Nanobody variants against an inorganic diphosphatase

The target was an inorganic diphosphatase from Thermococcaceae, or possibly one domain of it. The site lay mostly on beta strands and their adjoining loops, where hydrophobic and aromatic side chains sit among charged ones, many of them acidic.

Target sequence: MAGWKEVLKREGIIEVGDFVIEVSIDSECPCRDDTLYPAVLIYDLKNEEIYYLDEPFEPVSNFKEAVEQVFKWFEKYKTGERPIMKRSPKKEAPEEVVRRFLESIKSLE

Starting nanobody sequence: QWQLVESGGGLVQAGGSLRLSCTASGFSSTIALMGWYRQTAGNEREWVALIDRSGTFLYADSVKGRFTISRDNAKNTVYLQMNSLKPEDTAVYYCTAFGFDPRTGEAGVYWGQGTPVTVSS

A model of the two together, with the target as the first chain:
Amino acid sequence: MAGWKEVLKREGIIEVGDFVIEVSIDSECPCRDDTLYPAVLIYDLKNEEIYYLDEPFEPVSNFKEAVEQVFKWFEKYKTGERPIMKRSPKKEAPEEVVRRFLESIKSLE
Amino acid sequence: QWQLVESGGGLVQAGGSLRLSCTASGFSSTIALMGWYRQTAGNEREWVALIDRSGTFLYADSVKGRFTISRDNAKNTVYLQMNSLKPEDTAVYYCTAFGFDPRTGEAGVYWGQGTPVTVSS
Repeated sequence: MAGWKEVLKREGIIEVGDFVIEVSIDSECPCRDDTLYPAVLIYDLKNEEIYYLDEPFEPVSNFKEAVEQVFKWFEKYKTGERPIMKRSPKKEAPEEVVRRFLESIKSLE
Repeated sequence: QWQLVESGGGLVQAGGSLRLSCTASGFSSTIALMGWYRQTAGNEREWVALIDRSGTFLYADSVKGRFTISRDNAKNTVYLQMNSLKPEDTAVYYCTAFGFDPRTGEAGVYWGQGTPVTVSS
């Protein structure tokens, strides 16, 4: 059975607990050069909400590089670092959602 | 304005099949995940099947092997082929889209009106 890292690299999306996590690449602003960054969407299927990670990701050239950065961030979450999860630039995820997300990430094998 | 229009529900006997469809209009290319939730009387809504833009799909355990989700990105339409239907599948099925408002970048979850499916024994 493929581990969660292999699934994420292959599919770009994984289910963990009540969440679906999707990794892609995106530019931050079309008014600049086309520098690409990891983009991470977190779908809360139980509460029927969507969030994104607003971490200081570094530029990438392709999807594989993006997933590798996300692996490093998830390892930090497993050790207790608090994710920056948002609905919009000015709206953060509720504390309860962050706690549930962390519990789900800690369960990844 | 975002709008999800569902069709294909109805009454069917156990063991039968139905095909649901849902067309998104007014949406930009930022629709990330689409699919279906369902709600039985007296219960919370639960997800059934979801598909992303690349065609990767997820199914709830209760429908694996019986339901198939597919997506036509050119039409912003998702389909749910429901085979081997059971009375337990009786529910209102809601098309769901997870995406972002292209003007503000704000995340949003959008719902269709719901389409009833009744599976009689």

Nothing here was measured; every structure and every effect on binding is a prediction. Residues are numbered sequentially along each chain, not by an antibody scheme. Each variant was made from the current lead, initially the starting nanobody, and compared with it.

F98P, placed in CDR3, seemed highly unfavorable to predicted binding. Phe98 had rested against target Tyr43 and Ile50, and with proline the nanobody could not be placed reliably. Losing the aromatic ring, constraining the backbone, or both could have been responsible.

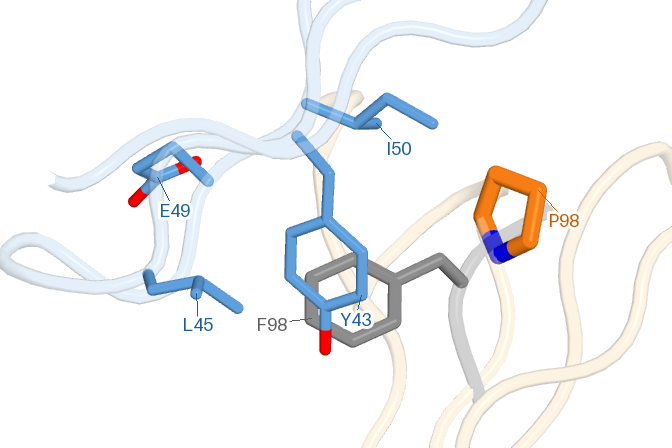
F98P, with the old side chain in gray, the new one in orange, and target Tyr43, Leu45, Glu49 and Ile50 in blue. These views use one predicted model apiece and draw its polar contacts as dashes; the text counts only contacts that most of the models share.

The main point about L33D was that it greatly weakened the modelled interaction. Leu33 in CDR1 had packed against target Tyr43, and the variant gave no trustworthy complex. Aspartate probably suited neither that ring nor the nearby negative charge of target Glu22.

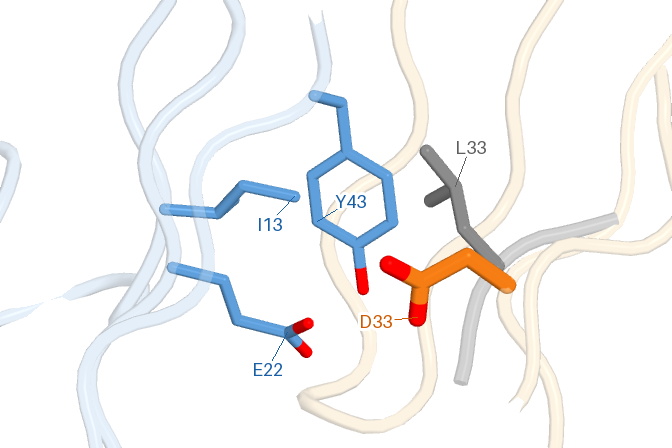
L33D, laid onto the earlier design's pose, with target Ile13, Glu22 and Tyr43.

The E106Q variant, modelled with the target, was seemingly no different as a binder and was not kept. Glu106 in CDR3 had touched target Ser88 and formed a salt bridge with Lys91, whereas glutamine only grazed Arg87 and Ser88. That salt bridge apparently contributed little.

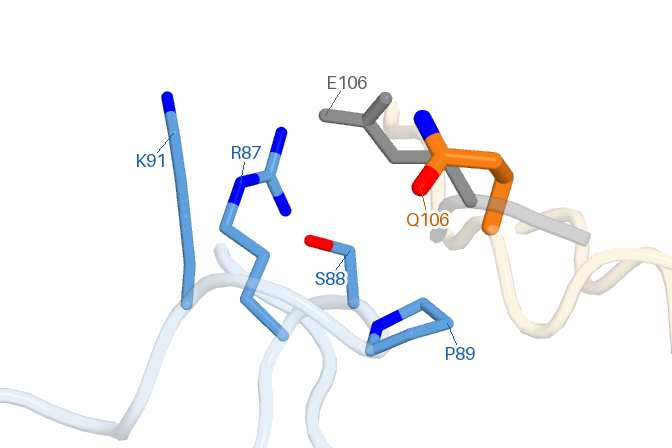
E106Q with target Arg87, Ser88, Pro89 and Lys91.

P102R appeared favorable to predicted binding, and the variant became the current lead. Pro102 in CDR3 had made no lasting contact, while arginine reached target Asp26. A long, positive side chain plausibly suited this acidic spot, and removing proline may also have freed the loop. The gain came despite a few lost contacts, including the bridge from binder Glu106 to target Lys91.

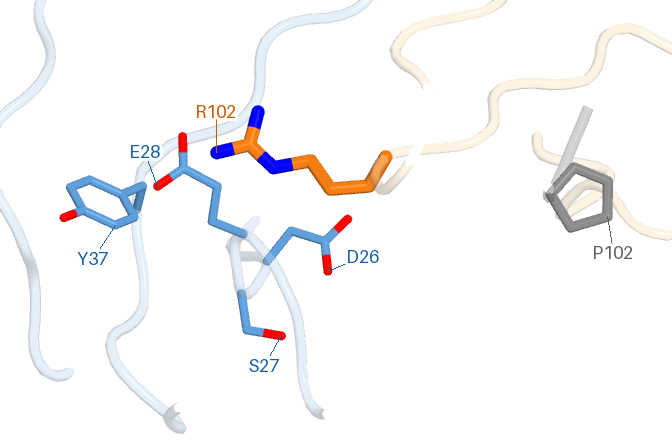
P102R, with the old binder laid onto the new pose, beside target Asp26, Ser27, Glu28 and Tyr37.

The finding for G105R was that it strengthened the computed interaction, and it was carried forward. Gly105 in CDR3 had only brushed the surface. Arginine lay against target Tyr52 and Pro89 and formed salt bridges with Glu28 and Asp54. Packing and charge arrived together, so this variant alone could not separate their effects.

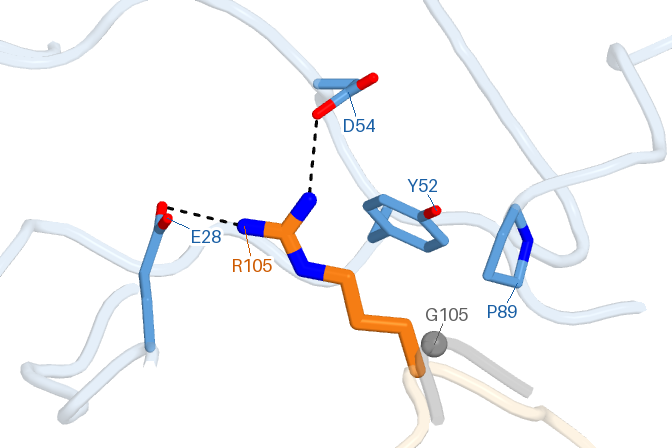
G105R with target Glu28, Tyr52, Asp54 and Pro89.

The L33V variant was modelled as a weaker binder and was set aside. Valine still met target Tyr43, as leucine had, but being shorter and branched nearer the backbone, it may have fitted the ring less well. Binder Arg105 also lost its bridge to target Glu28.

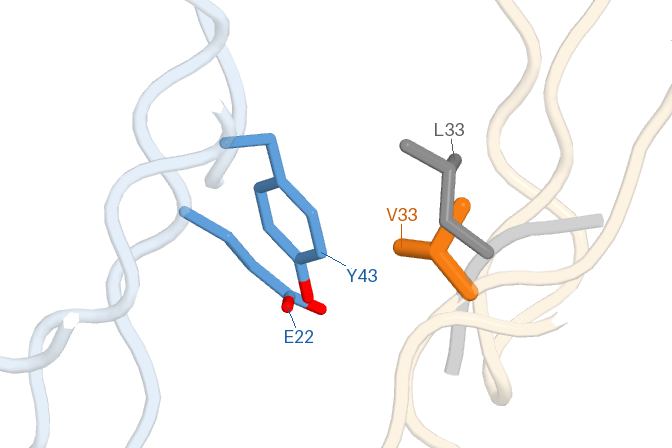
L33V with target Glu22 and Tyr43.

Placed in the current lead, L33Q seemed unfavorable to predicted binding. Glutamine also kept the contact with target Tyr43, and contacts elsewhere shifted as they had with valine. Taken together, the aspartate, valine and glutamine results suggested that both the shape and the hydrophobicity of leucine mattered.

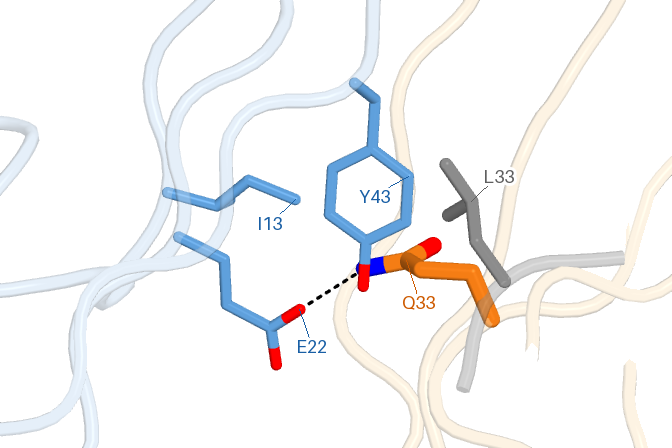
L33Q with target Ile13, Glu22 and Tyr43.

The thing to note about E106D was that it left the predicted interaction about the same, so Glu106 stayed. Both acids merely skimmed target Ser88 and Pro89. Binder Arg105 lost its bridge to target Asp54, while binder Phe98 and Ala107 recovered contacts with target Ile50 and Arg87, with no evident net effect.

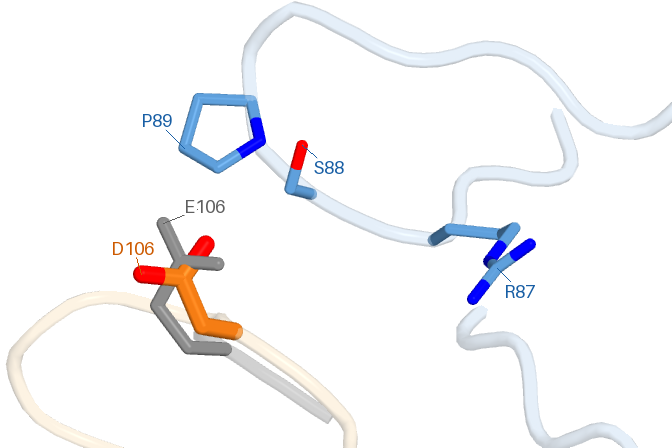
E106D with target Arg87, Ser88 and Pro89.

The A32E variant, modelled in the complex, was seemingly a stronger binder and became the current lead. Ala32 in CDR1 had touched target Tyr43, and glutamate reached Leu41 as well. The added packing may have outweighed the cost of bringing a negative charge close to target Glu22. The bridge from binder Arg105 to target Glu28 disappeared here too, which made its loss a doubtful explanation for the results at binder position 33.

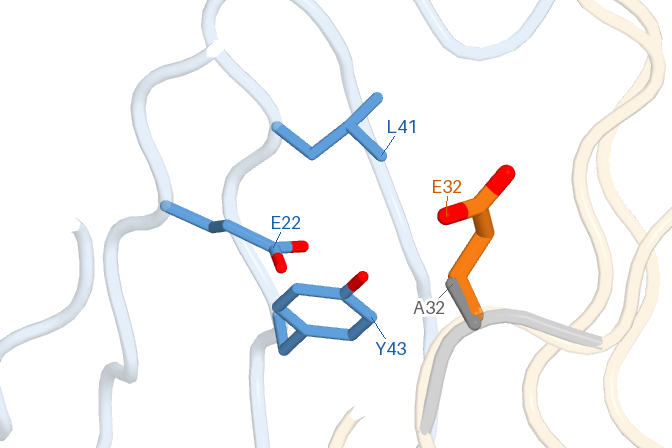
A32E with target Glu22, Leu41 and Tyr43.

S28T seemed inconsequential for predicted binding and was not kept. Neither serine nor threonine at this CDR1 position held a contact with the target, so the extra methyl group presumably had nothing to act on.

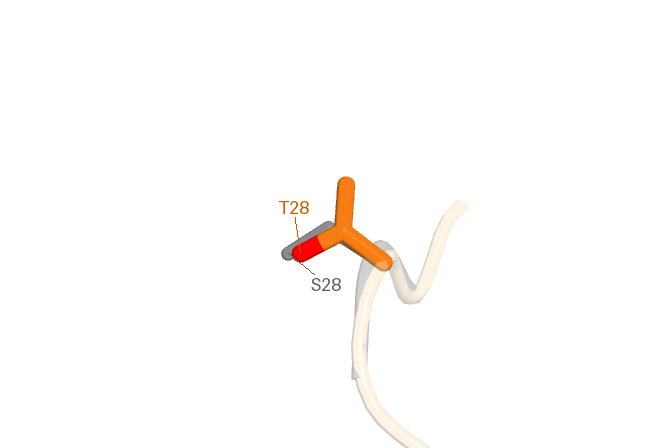
S28T, with no target residue close enough to be drawn.

What stood out about F98P, now made in the current lead, was that it greatly weakened the computed interaction. Phenylalanine had contacted target Tyr43, and proline touched both Tyr43 and Ile50. The surrounding contacts rearranged, however: binder Leu33 left target Tyr43, and binder Leu50 moved from target Leu45 to Val20. Proline apparently could not stand in for the aromatic ring even when it touched the same partners.

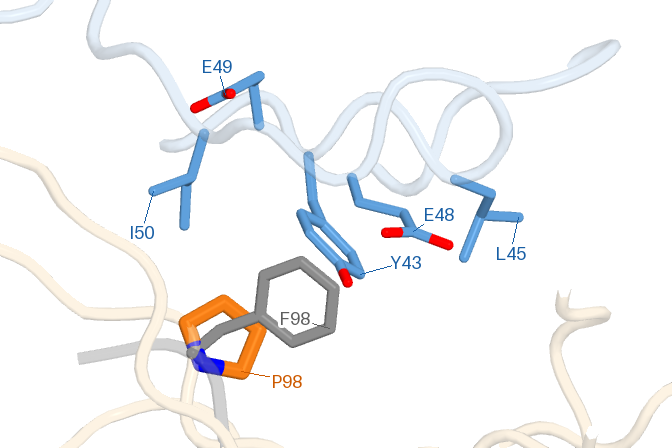
F98P with target Tyr43, Leu45, Glu48, Glu49 and Ile50.

The D52Y variant was predicted to be a weaker binder and was dropped. Asp52 in CDR2 had sat near the like charge of target Glu22, and tyrosine replaced that pairing with packing on target Ile13, Val20 and Tyr43. Meanwhile binder Trp47 lost target Glu15, and binder Arg102 lost a hydrogen bond to target Ser24. The bulky ring may have shifted the fit, though the contacts gave no clear explanation.

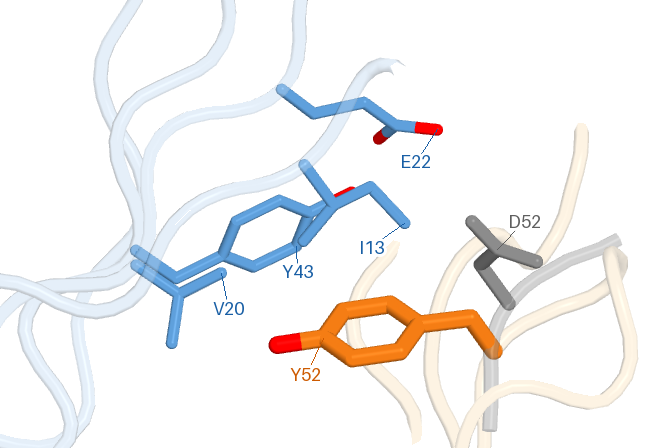
D52Y with target Ile13, Val20, Glu22 and Tyr43.

T104L appeared to make no difference to predicted binding, and the lead was unchanged. Threonine and leucine at this CDR3 position each only grazed target Pro89, so the larger hydrophobic group probably found little surface to cover.

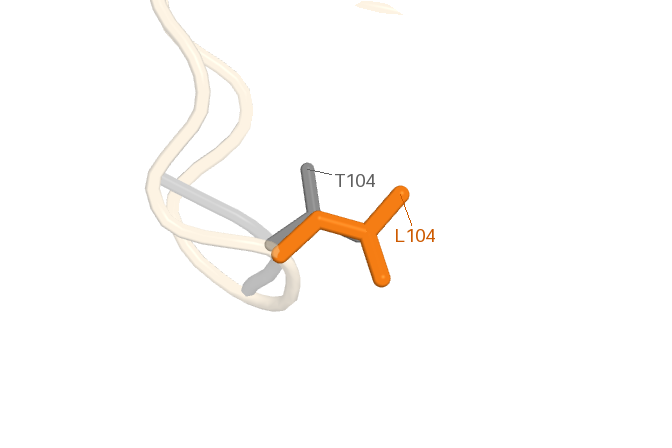
T104L, with no target residue near enough to be shown.

The result for R103V was that it left the modelled interaction much as it was, and it was not adopted. Arg103 in CDR3 had leaned on target Pro30, while valine made no persistent contact. That contact therefore looked dispensable.

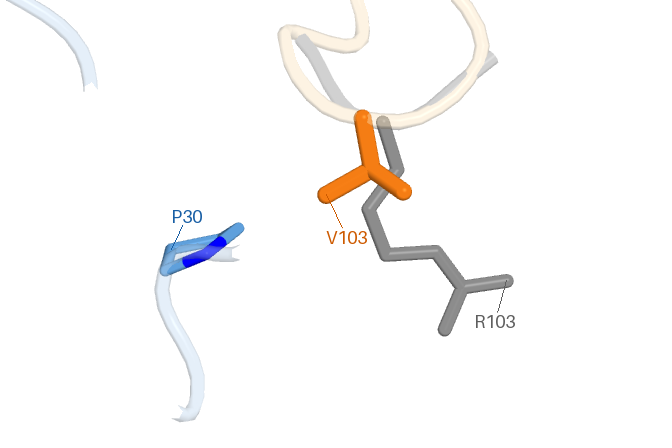
R103V with target Pro30.

The G99T variant was modelled as a stronger binder and became the current lead. Threonine, like glycine, scarcely reached target Ile50, but its CDR3 neighbors gained contacts. Binder Phe98 packed against target Glu49 and Ile50, and binder Ala107 regained a backbone hydrogen bond with target Arg87. Replacing a flexible glycine may have steadied the loop. The same contacts had appeared with T104L without benefit, so they did not explain the gain by themselves.

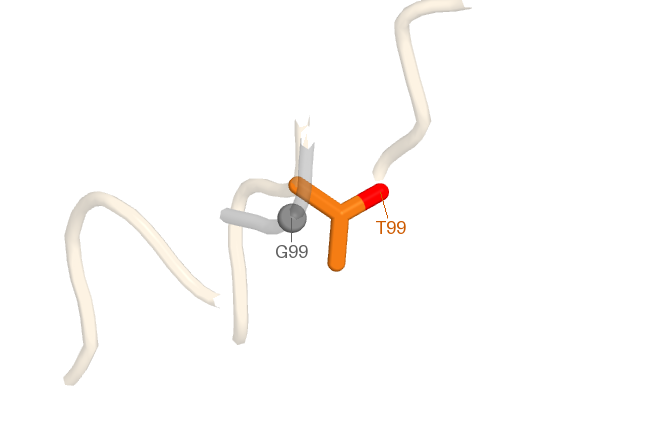
G99T, with no target residue close enough to be drawn.

R105F, placed in the current lead, seemed inconsequential for predicted binding, so arginine stayed. Phenylalanine kept the packing on target Tyr52 and Pro89 but gave up the salt bridge to Asp54. This suggested that covering that patch with a large side chain mattered more than carrying a charge.

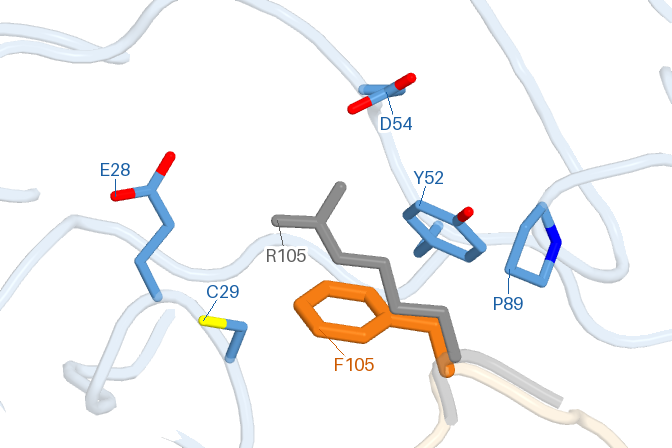
R105F with target Glu28, Cys29, Tyr52, Asp54 and Pro89.

The point about T104L, repeated with Thr99 present, was that it left the computed interaction alone, and it was not kept. Once more, both side chains made only glancing contact with target Pro89.

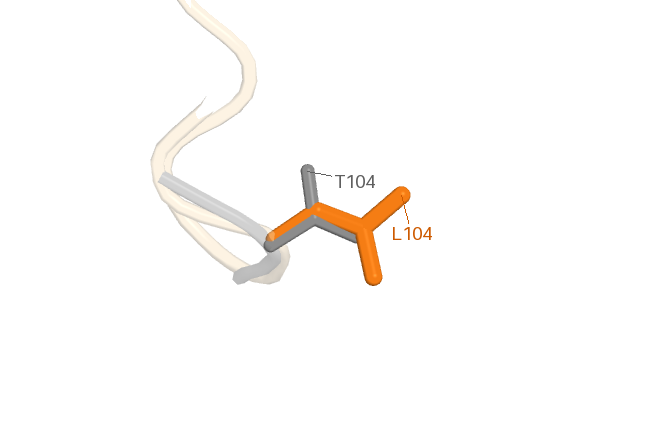
T104L, with no target residue near enough to be shown.

The L58G variant, modelled with the target, was seemingly a far weaker binder and was discarded. Leu58 in CDR2 had packed against target Val20, which glycine could not reach. No other contact changed, pointing to the importance of this hydrophobic pairing, although added backbone flexibility may have contributed.

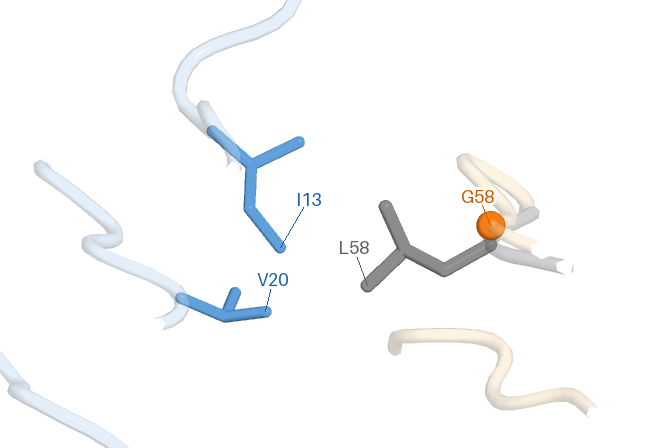
L58G with target Ile13 and Val20.

The best design overall carried A32E+G99T+P102R+G105R. It was predicted to bind far better than the starting nanobody, and its interface was modelled with confidence.

Final nanobody sequence: QWQLVESGGGLVQAGGSLRLSCTASGFSSTIELMGWYRQTAGNEREWVALIDRSGTFLYADSVKGRFTISRDNAKNTVYLQMNSLKPEDTAVYYCTAFTFDRRTREAGVYWGQGTPVTVSS

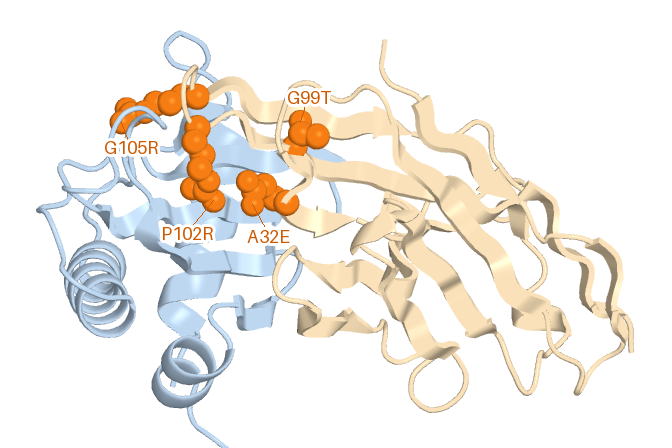
The whole final complex, with the target in pale blue, the binder in pale orange, and the side chains of A32E+G99T+P102R+G105R as orange spheres.

The predictions favored a binder that covered the target's strands with well-fitted hydrophobic side chains: phenylalanine at 98 against target Tyr43 and Ile50, leucine at 33 against target Tyr43, and leucine at 58 against target Val20. At binder position 32, glutamate, long enough to reach target Leu41, did better than alanine. The nanobody's framework residues Tyr37, Arg45, Trp47 and Trp111 also met the target around Leu45 and Glu48, although no edit tested them.

In CDR3, the predictions favored threonine over glycine at 99, and arginine at 102, which in the final model formed a salt bridge with target Asp26 and a hydrogen bond with Ser24. Position 105 called for a large side chain, arginine or phenylalanine, over target Tyr52 and Pro89. Binder positions 28, 103, 104 and 106 were indifferent to the edits tried. The changes to avoid, by these predictions, were proline at 98, a shorter or polar residue at 33, removal of the side chain at 58, and tyrosine at 52.